# Designing a minibinder against a cyanobacterial dehydrogenase

Our target is a cyanobacterial dehydrogenase, or possibly one domain of it: MNDSFPSDIQQSIQQSLQEIALQMGQPLDERAAERLYRDASLLLDGIPCEPLTLARVAGTLLVYQVQNTEPEELEWFKSHVQQCSNDEEVEELIESIHRTDSL

We start from this 77-residue minibinder: MSELYKKYLKLLEKAVEKVEEKFGKEAAEALKEAIEEAIEEAKSDSEMLLLTIAVFLAVDSFILLDNRKEKKEEKEQ

This is the structural model for those sequences.
Amino acid sequence: MNDSFPSDIQQSIQQSLQEIALQMGQPLDERAAERLYRDASLLLDGIPCEPLTLARVAGTLLVYQVQNTEPEELEWFKSHVQQCSNDEEVEELIESIHRTDSL
Amino acid sequence: MSELYKKYLKLLEKAVEKVEEKFGKEAAEALKEAIEEAIEEAKSDSEMLLLTIAVFLAVDSFILLDNRKEKKEEKEQ
């Protein structure tokens, strides 16, 4: 299962999410960080992926949550992640979001 | 030097390049110096993976936040 990474990797990802959230002024408790991790894992279910890919998806969800992103934009992102077949397609999606927002 | 270690170094270099493109050379140099210090403390491929995760989470988040801040300021004008 994609969500079966070693526990030290999961804990590190969750700690990093908490640190970033604190810097954004919206602290996460441990349950909220675990929920973001699990949400990212569910979006990537059935896709062979590396821990970095899961972390980047979870981080994008975090920013959308902190910024109170419209439900339509959030669902657009979730839908497009689920359409990806591998790490490289997920990476391209995230990079396109970075470029599109800056245009 | 392992294949995984080389992979993580390449990814960290890409993160620095992303910062340079978005935030300029001074920010990229600061990140590069922080990464070099962290690499001296990393003692395994696993620790290099964790460093890479932390760096990309920070870089991705700041890019998205900056993009959304720019959109908000444009609307207020």
């Amino acid at each position: 299962m994609n969500d079966s990474f070693p526990s030290d990797i999961q804990q590190s990802i969750q700690q990093s999410l908490q640190e970033i959230a604190l810097q954004m002024g919206q602290p996460l408790d441990e349950r909220a960080a675990e929920r973001l991790y699990r949400d990212a894992s569910l979006l990537l279910d059935g896709i062979p992926c590396e821990p970095l890919t899961l972390a980047r998806v979870a981080g994008t969800l975090l920013v959308y949550q902190v910024q109170n992103t419209e439900p339509e934009e959030l669902e657009w992102f979730k839908s497009h992640v689920q359409q990806c077949s591998n790490d490289e397609e997920v990476e391209e999606l995230i990079e396109s979001i970075h470029r599109t927002d800056s245009l | 030097m392992s294949e995984l270690y080389k992979k993580y170094l390449k990814l960290l270099e890409k993160a620095v390049e992303k910062v340079e493109e978005k935030f300029g050379k001074e920010a990229a140099e600061a990140l590069k110096e922080a990464i070099e210090e962290a690499i001296e403390e990393a003692k395994s491929d696993s620790e290099m993976l964790l460093l890479t995760i932390a760096v990309f989470l920070a870089v991705d988040s700041f890019i998205l936040l900056d993009n959304r801040k720019e959109k908000k300021e444009e609307k207020e004008q």

Every structure and effect here is a model-based prediction, and none has been tested experimentally.

## 1. K18H/F56S/N67K

Introducing K18H/F56S/N67K is predicted to lower binding sharply. On the binder's first helix, K18 gives up a salt bridge to target E95, and the histidine meets target R99 instead. On its third helix, F56 lies against target L52 and R56, a surface that serine hardly reaches. Binder K67 moves its hydrogen bond from the backbone of target H98 to that of I97. Lost aromatic packing is a plausible cost, and the starting design remains our template, the best design so far.

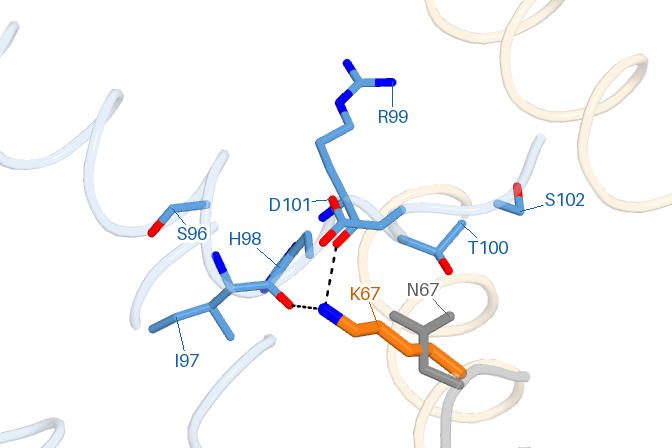
Here is N67K beside target residues S96 to S102, with the old side chain in gray, the new one in orange and the target in blue. The close-ups each come from a single predicted structure, whose polar contacts are dashed; only those that persist from model to model count as bonds in the text.

## 2. K7M/D60E/I63M

With K7M/D60E/I63M, computed affinity goes far down. Methionine at binder position 7, on the first helix, cannot keep lysine's salt bridge to target E50. On the third helix, binder E60 retains aspartate's bridge to target R56, but the longer side chain brings its charge near target E95, which may repel it. Binder M63 only grazes target H98, where isoleucine packs against it.

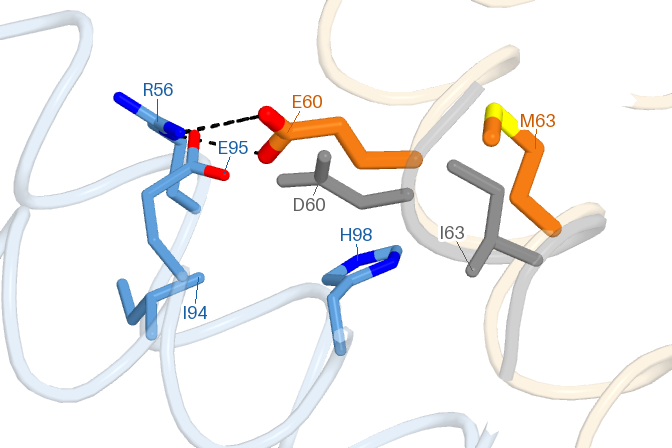
We see D60E and I63M with target R56, I94, E95 and H98.

## 3. K18Y/L57N/D60T/R68K

The predicted effect of K18Y/L57N/D60T/R68K on binding is strongly detrimental. Binder L57 nestles against target S16, L17 and A55; asparagine hydrogen-bonds to S16 but leaves the other two. Binder Y18, T60 and K68 surrender salt bridges to target E95, R56 and E73, respectively. New polar contacts do form, but apparently cannot repay the lost packing and charge pairing.

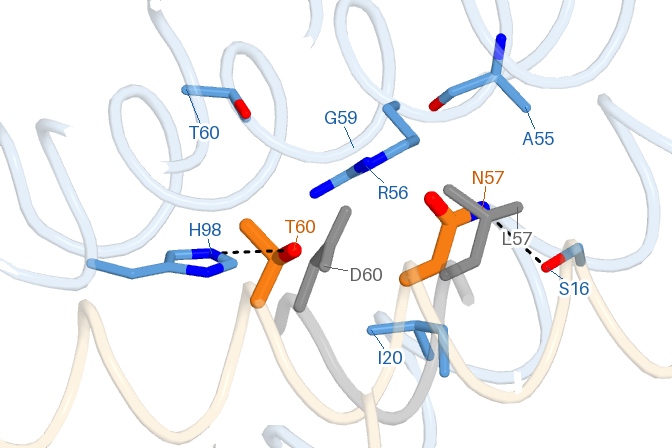
L57N and D60T appear with target S16, I20, A55, R56 and H98.

## 4. I53M/F56D/L64N

For binding to the target, I53M/F56D/L64N is modelled as highly detrimental. All three sit on the binder's third helix. Methionine keeps most of I53's contacts but misses target A55, and asparagine loses L64's contact with target T60. Now look at binder D56: it gains a salt bridge to target R56 while abandoning target L52. That suggests a charge pair is a poor substitute for a ring here.

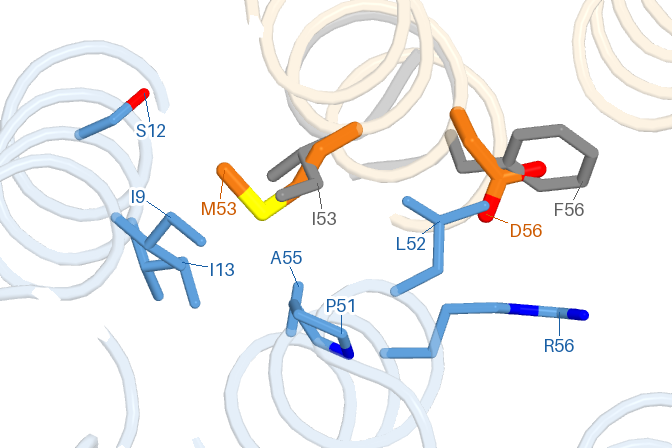
This view shows I53M and F56D near target I13, P51, L52, A55 and R56.

## 5. K7M/I53D/A58E/L64P

K7M/I53D/A58E/L64P seems to diminish predicted affinity severely. The variant has no reliable docked structure, so we reason from the template. There, binder I53 sits among target I13, P51, L52 and A55, unwelcoming company for an acid, and binder A58 brushes the hydrophobic target I20. Proline at binder position 64 could disrupt the third helix, and M7 cannot pair with target E50.

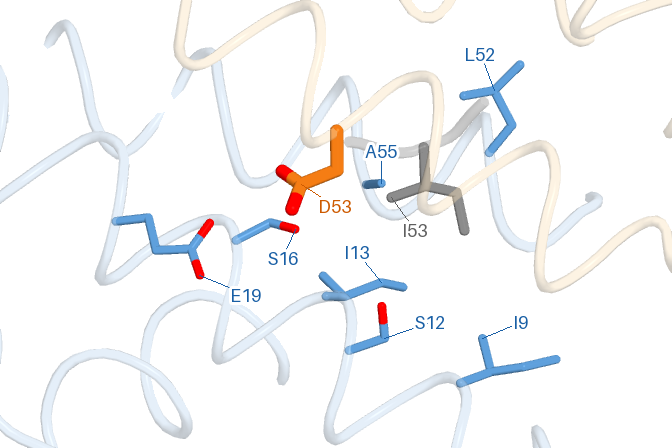
I53D is laid onto the earlier design's pose, near target I13, L52 and A55.

## 6. K7H/L49Y/D60E/L64A

Introducing K7H/L49Y/D60E/L64A is expected to weaken binding greatly. Binder Y49 keeps leucine's contact with target P51 and adds a hydrogen bond to the backbone of target L52, while binder E60 still pairs with target R56. But binder H7 lets go of target E50, the small A64 no longer reaches target T60, and the unchanged binder I53 slips off target I13 and A55. Those losses may outweigh the new bond.

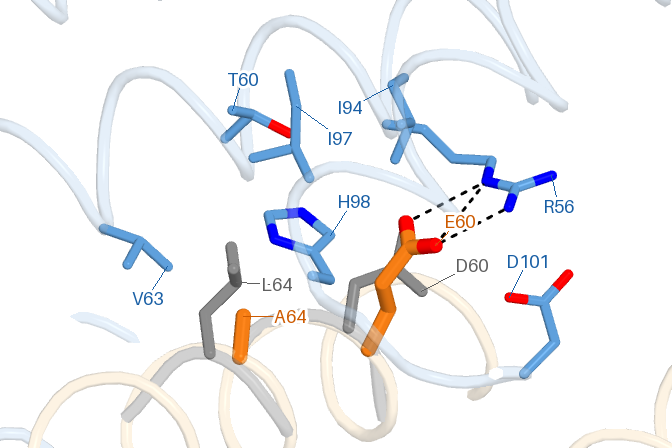
D60E and L64A are shown with target R56, T60, V63 and H98.

## 7. K18H/L57E/D60T

For K18H/L57E/D60T, the affinity prediction points steeply down, and the binder's placement is too uncertain to read contacts from. In the template, binder K18 and D60 pair with target E95 and R56, and neither replacement carries the same full charge. Glutamate at binder position 57 would also face target L17 and A55, where burying an acid is probably costly.

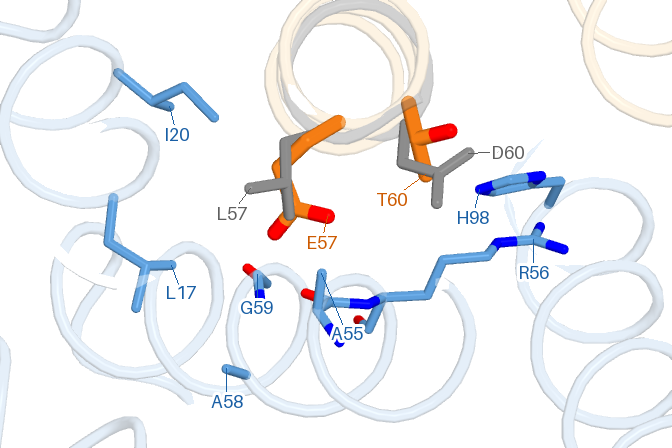
Here are L57E and D60T among target L17, I20, A55, R56 and H98.

## 8. L49K/L50Y/D60W

The computed effect of L49K/L50Y/D60W is very unfavorable, again without a trustworthy pose. Early in the third helix, the template's L49 and L50 rest on target P51 and S12; one becomes charged and the other bulkier. Tryptophan at binder position 60 removes the acid facing target R56 and may crowd target H98.

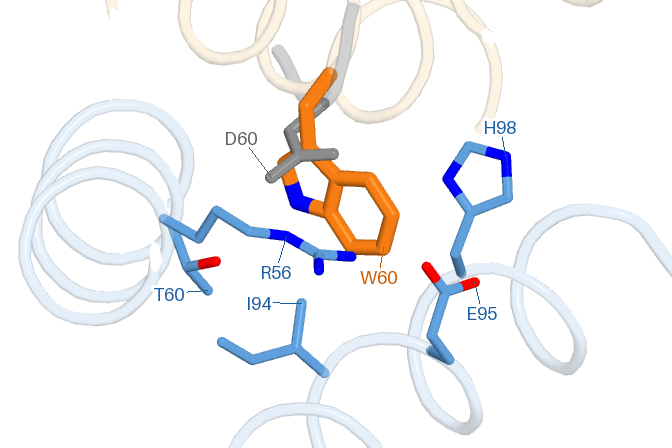
D60W is drawn with target R56, T60, I94, E95 and H98.

## 9. F56L/D60A/N67R/K71R

F56L/D60A/N67R/K71R is predicted to be very harmful to binding, and yields no dependable complex. Target R56 would lose both the ring of binder F56 and the charge of binder D60, a likely problem. Further along the helix, arginines replace binder N67, which hydrogen-bonds to the backbone of target H98, and binder K71, which pairs with target D101.

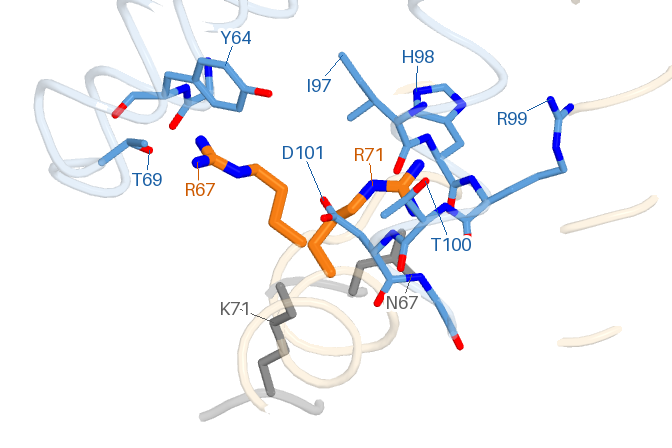
N67R and K71R are laid onto the earlier design's pose, beside target I97 to S102.

## 10. L50M/F56W/F62I

L50M/F56W/F62I seems to leave predicted affinity about intact. Binder M50 touches target S12, as leucine does, and binder W56 covers target L52 and R56, as phenylalanine does. Binder I62 drops only a faint contact with target Q23. So there appears to be room for a larger ring at position 56, but with no clear gain we keep the template.

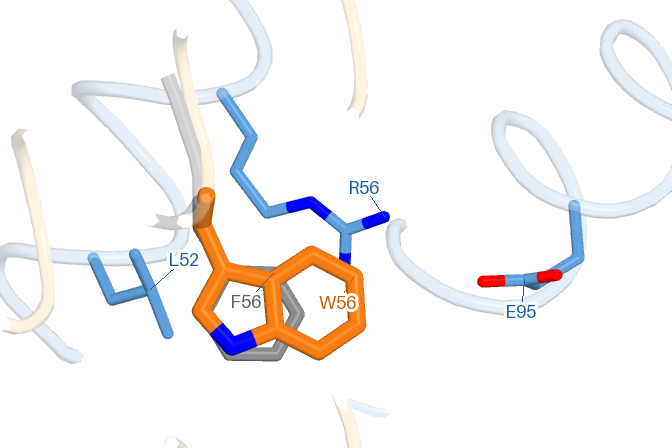
We see F56W with target L52, R56 and E95.

## 11. K7R/L49I/N67D/R68K

Introducing K7R/L49I/N67D/R68K should, by the prediction, lower binding drastically. The changes look mild, and binder R7 and K68 preserve the salt bridges to target E50 and E73. However, binder I49 loses target P51, and K68 loses arginine's hydrogen bond to target T69. Binder D67 gives up the bond to target H98's backbone and sets an acid against target D101, which may be unfavorable.

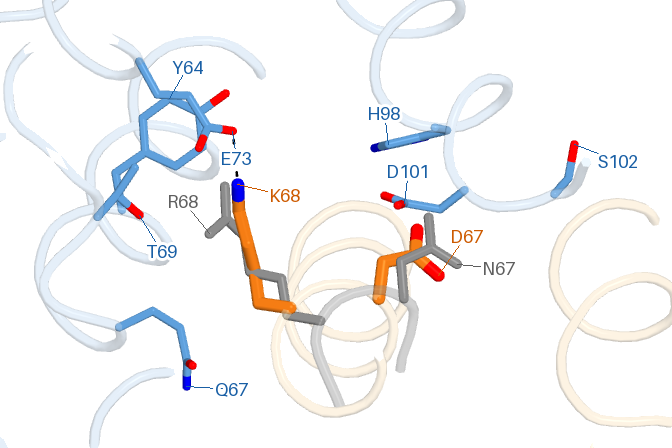
R68K and N67D appear with target Y64, Q67, T69, E73, H98 and D101.

## 12. D60A/R68Q/K71R

With D60A/R68Q/K71R, modelled affinity falls a long way, and no convincing pose emerges. The template's D60 and R68 form salt bridges with target R56 and E73, which alanine and glutamine cannot make. Arginine at binder position 71 at least preserves the charge facing target D101. Notice that position 60 keeps recurring in poor variants, though never alone.

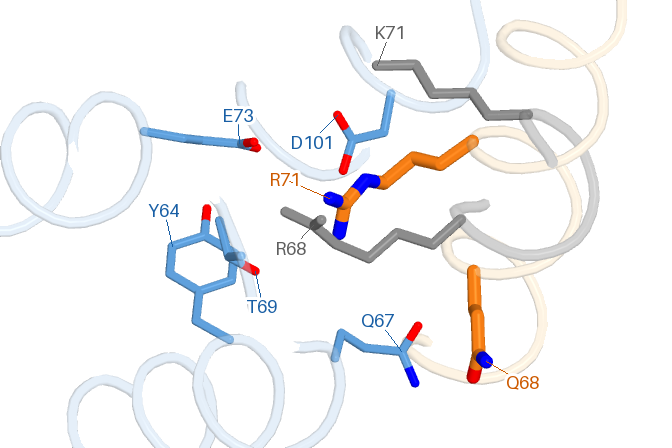
R68Q and K71R are laid onto the earlier design's pose, near target Y64, Q67, T69, E73 and D101.

## 13. L57I/I63L/N67A

The effect of L57I/I63L/N67A on predicted binding is favorable. Binder I57 keeps leucine's contacts with target S16, L17 and A55, and also reaches I13. Binder L63 stays on target H98, and A67 packs there too, in place of asparagine's hydrogen bond. Nearby, binder L64 shifts from target H98 to Y64 and I97. A better nonpolar fit may explain the gain, though we cannot credit any one change. This variant becomes the template.

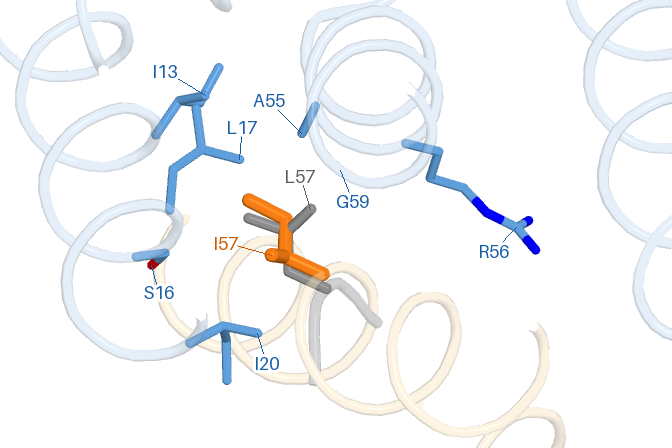
L57I is shown among target I13, S16, L17, I20 and A55.

## 14. I53F/A54Y/S61F

For binding to the target, I53F/A54Y/S61F is computed to be detrimental. Binder F53 extends isoleucine's reach to target I9, S12 and P51. Binder A54 and S61 hardly meet the target, whereas Y54 hydrogen-bonds to target Q23 and F61 packs against target I20, M24 and V63. The contacts look richer and do not readily explain the result. Perhaps the rings disturb the fit, since binder L49 leaves target P51 and binder I57 leaves target I13.

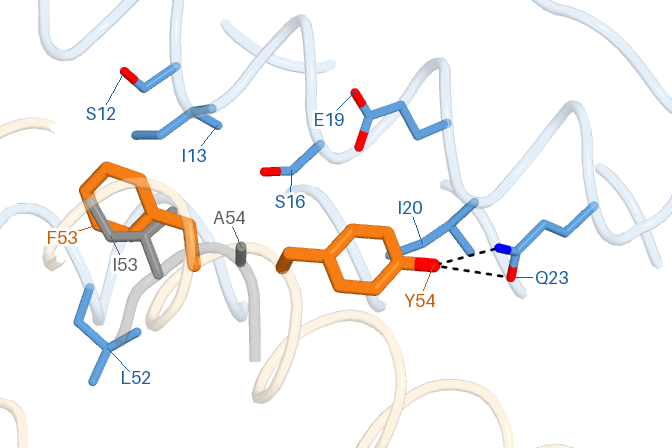
Here are I53F and A54Y with target S12, I13, E19, I20, Q23 and L52.

## 15. E3P/L50K/F56Y/R68M

E3P/L50K/F56Y/R68M seems to enhance predicted affinity. Binder K50 keeps leucine's contact with target I9, adds S12 and forms a salt bridge with D8. Binder Y56 keeps a ring on target L52 and R56. Binder M68 trades arginine's polar bonds to target T69 and E73 for packing along V63, Y64 and Q67, which suggests those bonds are dispensable. Binder position 3 has no lasting target contact either way. We carry all four changes into the new template.

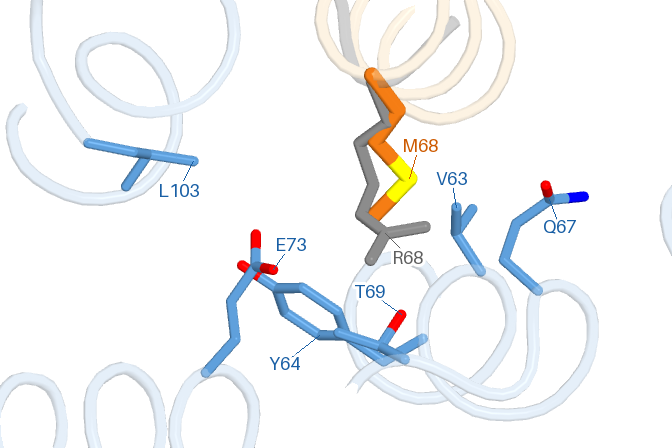
R68M is drawn with target V63, Y64, Q67, T69, E73 and L103.

## 16. K14R/K50M/I57D/L64I

Introducing K14R/K50M/I57D/L64I is predicted to lower binding. On the first helix, binder R14 turns a marginal contact into salt bridges with target E91 and E95, and on the third, I64 adds contacts with target T60 and H98. Against that, binder M50 loses the bridge to target D8. Binder D57 hydrogen-bonds to target S16 but abandons L17, I20 and A55, a likely cost given the other polar residues tried there.

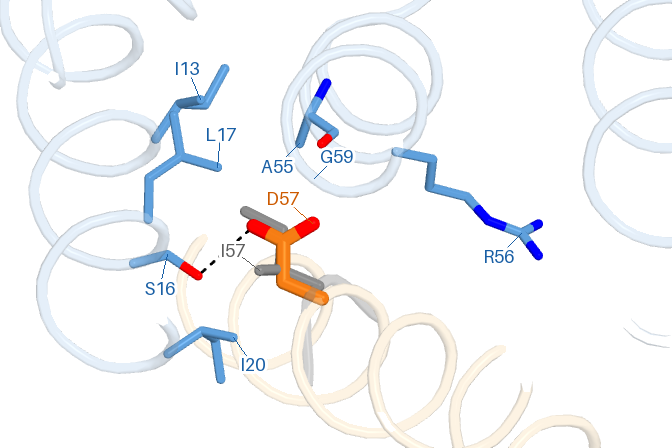
We see I57D with target S16, L17, I20 and A55.

## 17. D60L/S61W/M68S/K71F

For D60L/S61W/M68S/K71F, computed affinity is far down, with no credible docking. Leucine cannot reproduce binder D60's salt bridge to target R56, and tryptophan may be too large where binder S61 skims target I20, G59 and V63. Serine would forfeit much of binder M68's packing, while phenylalanine replaces binder K71 beside target L103.

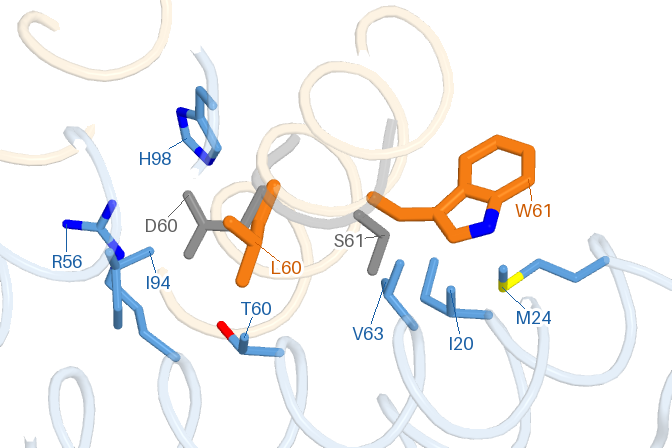
D60L and S61W appear with target I20, M24, R56, V63 and H98.

## 18. L11Y/K14D/K50Q/Y56W

The predicted effect of L11Y/K14D/K50Q/Y56W is roughly neutral. On the first helix, binder Y11 firms up leucine's slight contact with target L52 and hydrogen-bonds to target E50, while D14 drops a marginal contact with target E91. Binder W56 keeps tyrosine's partners. Binder Q50 loses target D8 and I9, so either that salt bridge is modest in value or other changes compensate. The template stays.

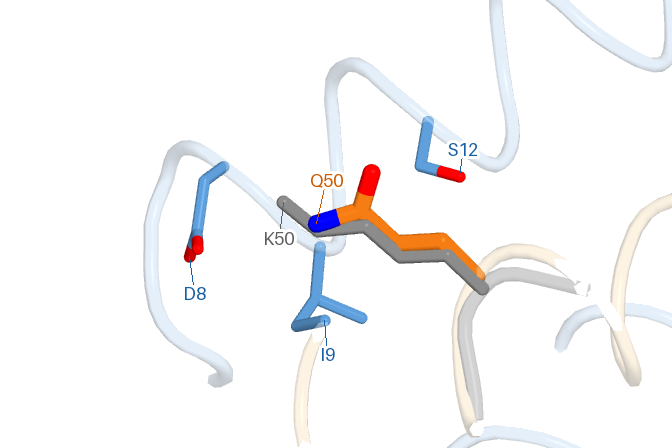
K50Q is shown with target D8, I9 and S12.

## What this target wants from a binder

The best design comes from variant 15 and carries E3P/L50K/F56Y/L57I/I63L/N67A/R68M. It is predicted to bind better than the start, with a confidently modelled interface: MSPLYKKYLKLLEKAVEKVEEKFGKEAAEALKEAIEEAIEEAKSDSEMLKLTIAVYIAVDSFLLLDAMKEKKEEKEQ

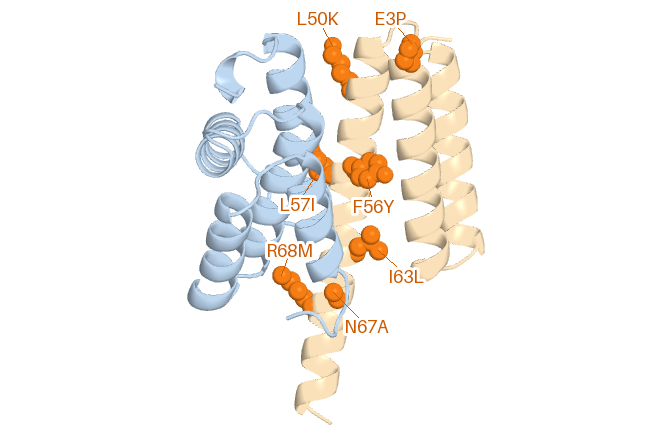
The whole final complex shows the target in pale blue, the binder in pale orange and the side chains that differ from the start as orange spheres.

The predictions favor a mostly nonpolar face on the binder's third helix, although every change came in a group, so each preference is an inference. They favor isoleucine at binder positions 53 and 57, against target I13, L17, I20, L52 and A55, and an aromatic ring at 56, over target L52 and R56. Further along, they favor binder L63 and a small A67 at target H98, with binder L64, L65 and M68 around target V63.

Among charges, the clearest preference is for aspartate at binder position 60, facing target R56 and H98: every variant replacing it, even with glutamate, fares far worse. Binder lysines 7, 18 and 50 pair with target E50, E95 and D8, though the last appears replaceable.

The predictions argue against polar or acidic residues at binder positions 53 and 57, losing the ring at 56, charge at 67, replacing L64, and adding rings at 53, 54 and 61 together. Above all, they favor preserving the nonpolar fit and D60 over simply adding contacts.